Student: The target is ribosome hibernation promoting factor from Verrucomicrobiota: MKFILTTHNVTLTDAIEQHVLMRIEKLENIDRWLIDARVCLEKDHTGKSPEKSFKCSIRLGIRGRDLYAEDREADLYAAVDVAVKKIEQQLRQKHSRAKAKKKTVAARLKERVRTERG

The starting antibody Fv is: VH: EVQLVESGGGLVQPGGSLRLSCAASGFTGYRFVTNWVRQAPGKGLEWVGEIEYNSTSYTTHYAESVKGRFTISRDDSKNSLYLQMNSLKTEDTAVYYCARTLNYLFVIQGDATNEAPWGQGTTVTVSS VL: DIVMTQTPLSLSVTPGQPASISCKSSQSLVDSYGITYLNWVLQKPGQSPQRLIYEVSKRDSGVPDRFSGSGSGTDFTLKISRVEAEDVGVYYCMQSLSPLTFGQGTKLEIK

Tutor: Every structure and outcome here reflects a computed prediction of the interface, not a measurement.

Student: Numbering each chain sequentially, what does VH L105R + Q109R do?

Tutor: The modelled interface improves, and this candidate becomes the current lead. The start has no reliable placement on the target. Now VH R105 pairs its backbone with target F3 and forms a salt bridge with E25, while VH R109 pairs with the target backbone at L5 and T7 and rests against T6. CDR-H3 appears to lie along a target strand, though neither edit can be credited alone.

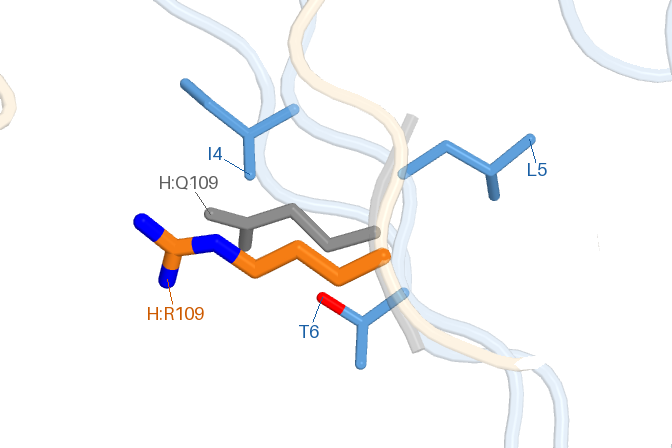
VH Q109R beside target I4, L5 and T6, with the old side chain gray, the new one orange and target residues blue. Throughout, dashed lines are the polar contacts of just the one model drawn; the description keeps to bonds found in a majority of the models.

Student: What about VH Y104P?

Tutor: It brings a predicted gain and is carried forward. The tyrosine only grazes target K2, whereas the proline's backbone hydrogen bonds to it. Proline's rigidity may hold CDR-H3 in a suitable shape.

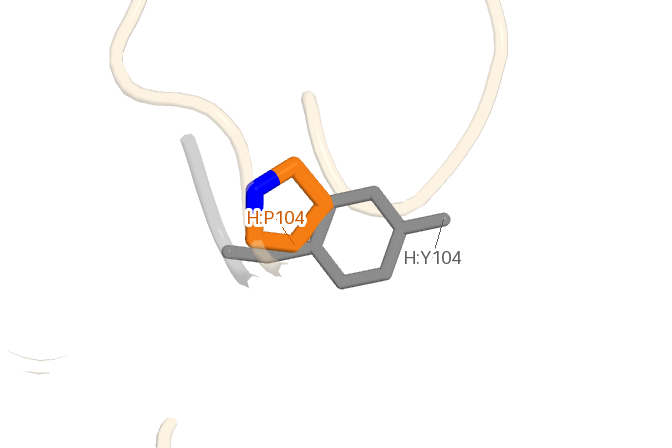
VH Y104P, with no target residue close enough to draw.

Student: And VH V107G?

Tutor: The modelled interface deteriorates sharply. VH V107 makes backbone hydrogen bonds with target F3 and L5 and sits against I4; with glycine, the binder cannot be placed reliably. Losing a hydrophobic, strand-favoring side chain probably loosens the whole pairing.

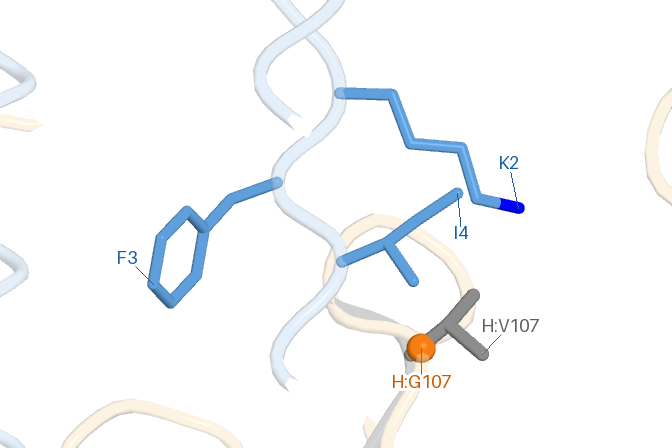
VH V107G with target K2, F3 and I4.

Student: How does VH R105M + V107L fare?

Tutor: The predicted effect is negative. Both positions keep their backbone bonds, and VH M105 touches target M1 and K2, while VH L107 reaches K2 as well as I4. But the salt bridge to target E25 disappears and the binder shifts. New contacts with target T7, L12 and D14 apparently do not compensate, and either edit could be responsible.

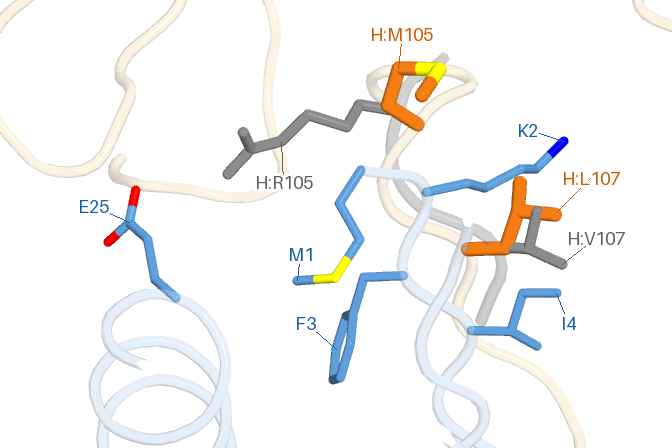
VH R105M + V107L with target M1, K2, F3, I4 and E25.

Student: What happens with VH G110Q?

Tutor: It gives a predicted loss. Glycine lightly brushes target T7, and glutamine adds only a glancing contact with L12. Its neighbors, VH R109 and D111, lose backbone hydrogen bonds to target T7, suggesting that the longer side chain disturbs the loop.

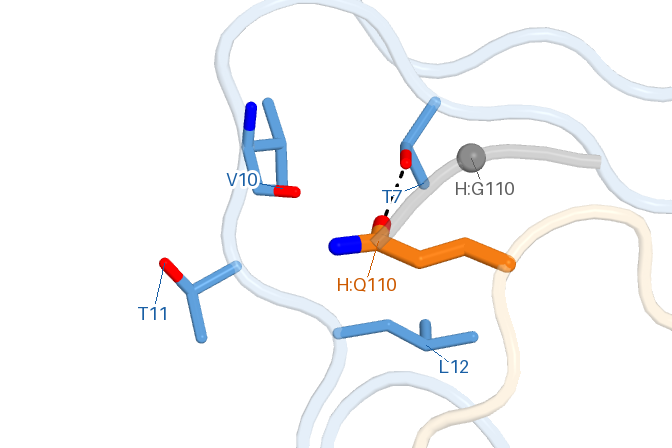
VH G110Q near target T7, V10, T11 and L12.

Student: And VH V107E + G110Y?

Tutor: The pair is predicted to be strongly deleterious. No dependable arrangement remains to replace the valine's contacts with target F3, I4 and L5. A charge beside hydrophobic I4 and a bulky ring at VH 110 are both plausible causes.

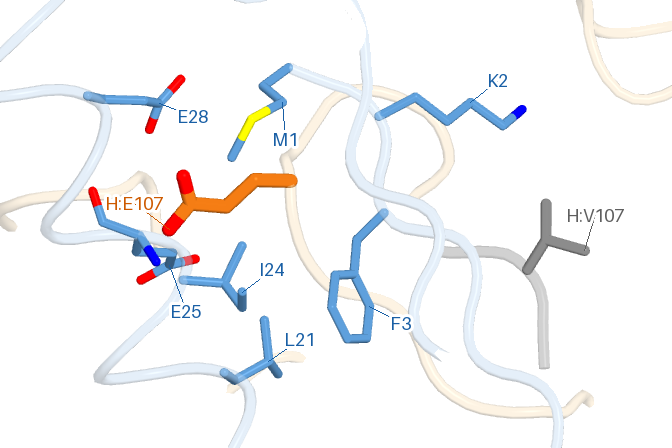
VH V107E laid onto the earlier design's pose, with target residues including K2, F3, L21 and E25.

Student: What does VH R105G do?

Tutor: It causes a large predicted loss. Glycine retains the backbone bond with target F3, but the E25 salt bridge goes and the binder moves, bringing VH I108 against target L12. Lost charge and added flexibility may both matter, so the current lead keeps its arginine.

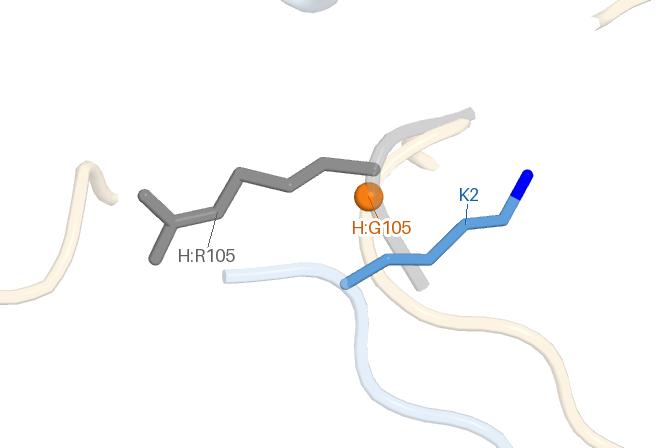
VH R105G near target K2, with the old binder laid onto the new pose.

Student: How about VH R109H?

Tutor: That is predicted to be neutral, and it is not adopted. Histidine preserves both the backbone bonds with target L5 and T7 and the contact with T6. This position seems to depend little on arginine's charge.

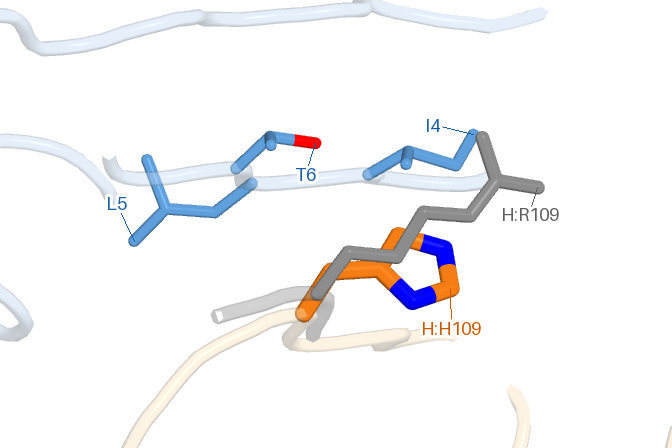
VH R109H beside target I4, L5 and T6.

Student: And VH G110S?

Tutor: The modelled interface holds about level, so glycine stays. Serine fits more closely against target T7 and L12, but VH D111 loses its backbone bond to T7, and VL Y33 its contact with target D36. A small side chain seems easier to accommodate here than glutamine.

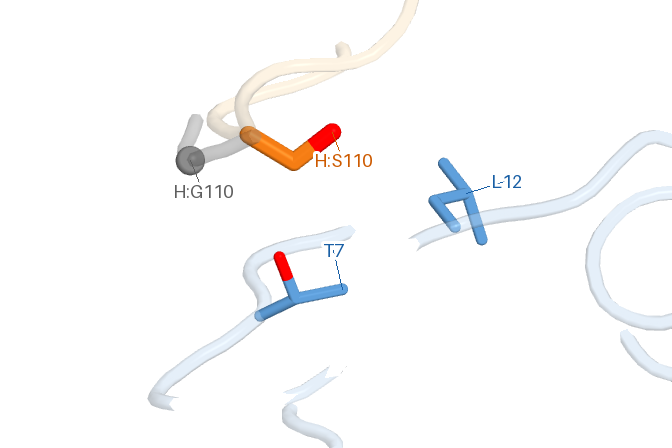
VH G110S with target T7 and L12.

Student: What follows from VH F106Y?

Tutor: The predicted effect is neutral, leaving the current lead unchanged. Either ring lies against target F3 and L21, and VH R105 picks up an extra contact with F3. The shared aromatic ring probably does the work on this hydrophobic patch.

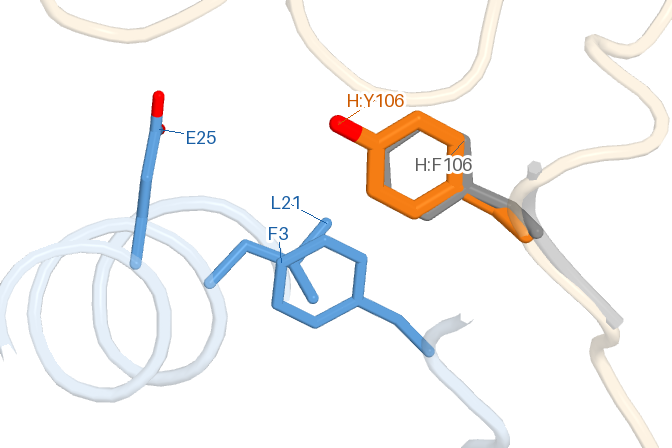
VH F106Y with target F3, L21 and E25.

Student: What about VH D111T?

Tutor: There is no clear predicted change, and aspartate stays. Its hydrogen bonds with target T7, T11 and L12 give way to one from threonine to the V10 backbone. Meanwhile, VH R31 gains a salt bridge with target D14, which may balance the exchange.

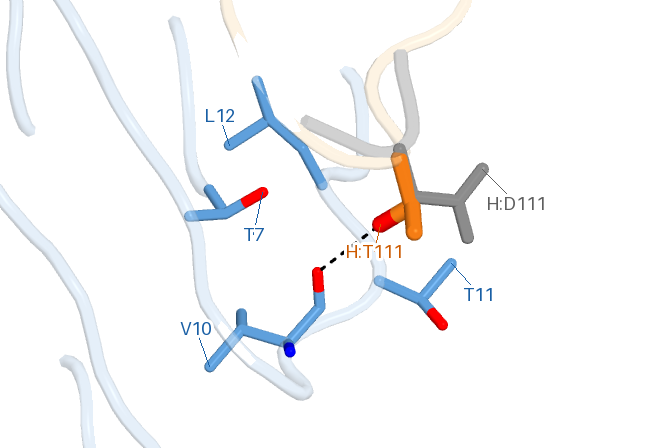
VH D111T near target T7, V10, T11 and L12.

Student: And VH I108L?

Tutor: It is predicted to be beneficial, and this candidate becomes the current lead. Both side chains rest on target L5, but new hydrogen bonds appear in CDR-H1: VH T28 reaches target D14, and VH Y30 reaches E17 and Q18. Leucine's different branching may let that loop settle against the target helix.

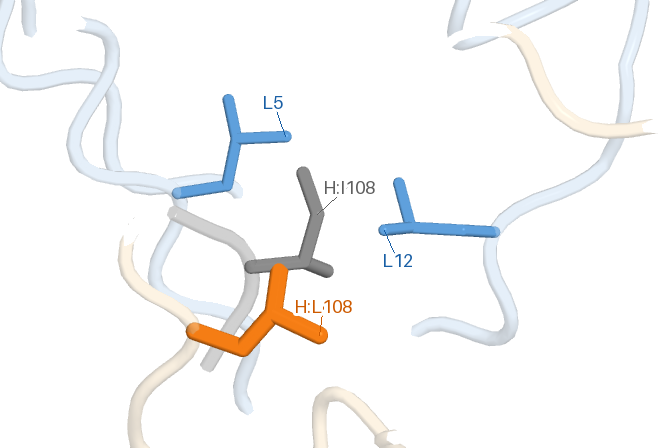
VH I108L with target L5 and L12.

Student: What does VL Y37D do?

Tutor: Its predicted effect is neutral, and it is not kept. The tyrosine only skims target K2, and aspartate makes no lasting contact despite its complementary charge. VH T28 and Y30 lose bonds to target D14 and E17, so those bonds alone may not explain leucine's advantage.

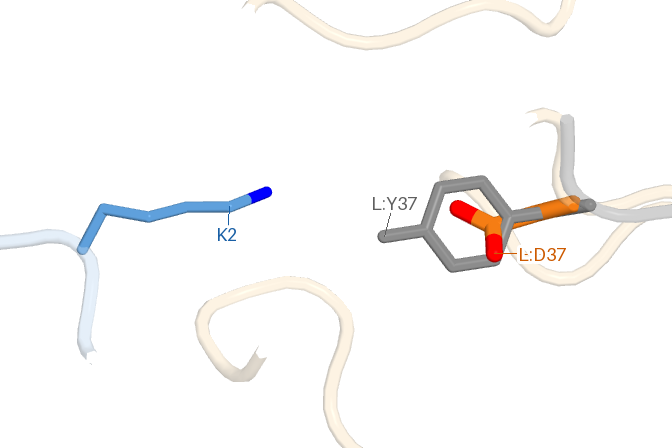
VL Y37D near target K2.

Student: How does VH L108V compare?

Tutor: The modelled interface deteriorates. Valine touches target L12 instead of L5, and VH T28, R109 and D111 lose contacts with target D14, I4 and T7, respectively. The shorter side chain probably fills the space beside L5 less well.

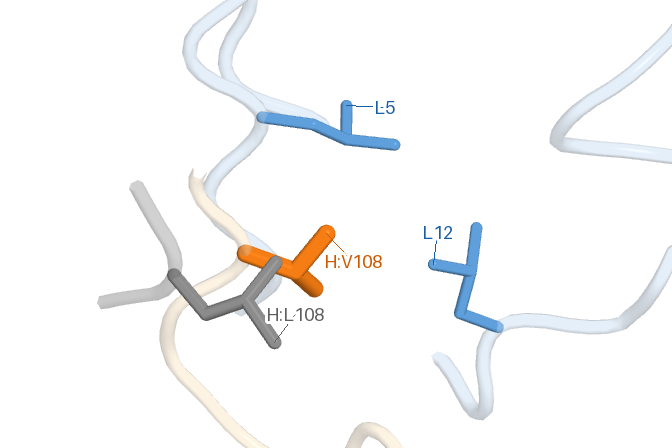
VH L108V with target L5 and L12.

Student: And VH L108N + D111G?

Tutor: The predicted effect is strongly negative. Polar asparagine makes only faint contact with target L5 and L12, and glycine gives up the aspartate's contacts, now with target T7, H8 and N9. The binder repositions, with VH A112 meeting target L12 and CDR-H1 losing bonds to D14 and E17. Both edits plausibly contribute.

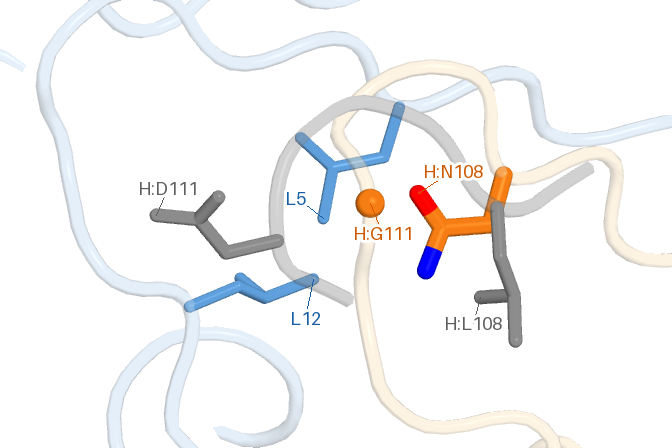
VH L108N + D111G near target L5 and L12, with the old binder laid onto the new pose.

Student: What happens with VH Y30D?

Tutor: The modelled interface improves, and the edit joins the current lead. Aspartate keeps the backbone bond to target E17 but gives up tyrosine's packing against E17, Q18 and L21 and its bond to Q18. It also puts a negative charge near acidic E17. Elsewhere, VL Y37 gains a hydrogen bond to target K2, and VH R109 loses contact with I4. These contacts do not readily explain the gain.

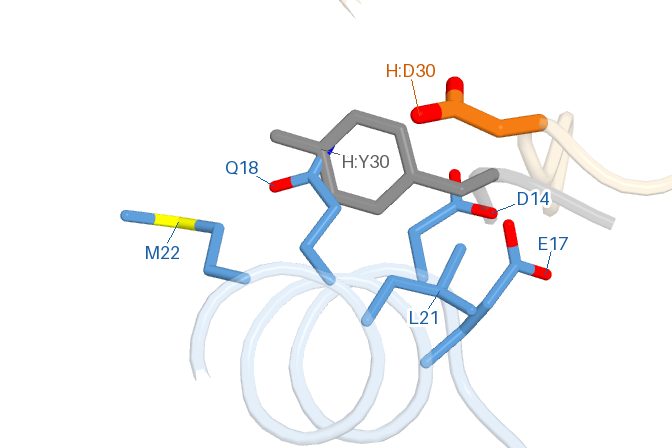
VH Y30D with target D14, E17, Q18, L21 and M22.

Student: And VL D31N + S98R?

Tutor: That candidate shows a predicted loss. VL D31 forms a salt bridge with target K2 and VL S98 grazes R117, but neither replacement holds a contact. VH P104 and VL Y37 also lose their bonds to K2, and VH D111 leaves target H8. Removing the charge that partners K2 is a likely cause, though it is not isolated.

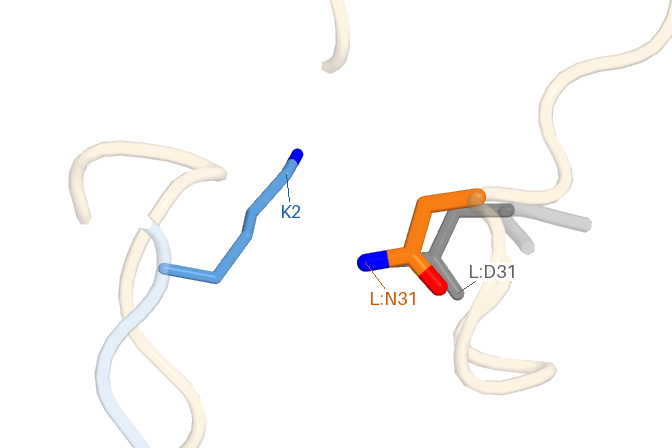
VL D31N near target K2.

Student: Which design ranks highest overall?

Tutor: The one carrying VH Y30D + Y104P + L105R + I108L + Q109R, which has a confidently modelled interface and a large predicted gain over the start: VH: EVQLVESGGGLVQPGGSLRLSCAASGFTGDRFVTNWVRQAPGKGLEWVGEIEYNSTSYTTHYAESVKGRFTISRDDSKNSLYLQMNSLKTEDTAVYYCARTLNPRFVLRGDATNEAPWGQGTTVTVSS VL: DIVMTQTPLSLSVTPGQPASISCKSSQSLVDSYGITYLNWVLQKPGQSPQRLIYEVSKRDSGVPDRFSGSGSGTDFTLKISRVEAEDVGVYYCMQSLSPLTFGQGTKLEIK

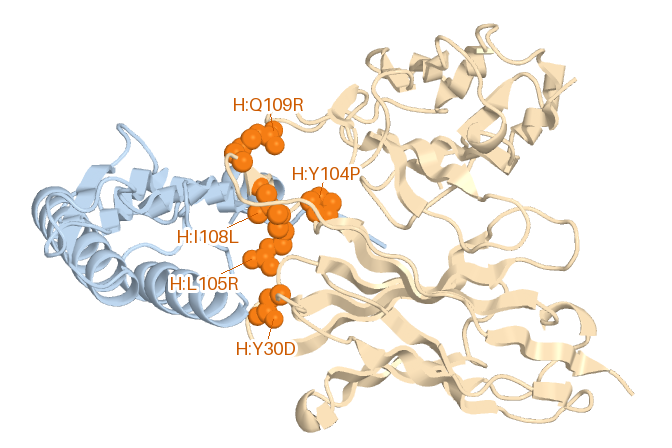
The final complex, with the target pale blue, the binder pale orange and side chains that differ from the start as orange spheres.

Student: What does this target want from a binder?

Tutor: The predictions favor a CDR-H3 that pairs its backbone with target F3, L5 and T7 through VH 105, 107, 109 and 111. Along that VH loop they favor proline at 104, an aromatic ring at 106 against target F3 and L21, valine at 107 against I4, and leucine at 108 against L5. Arginine is preferred at VH 105, although its salt bridge with target E25 is absent from the final model, while VH 109 accepts arginine or histidine, and VH 111 aspartate or threonine.

Around that core, they favor CDR-H1 against target D14 and E17, aspartate over tyrosine at VH 30, and probably an acidic VL 31 facing target K2. They argue against glycine at VH 105 or 107, a shorter side chain at VH 108 and a long one at VH 110.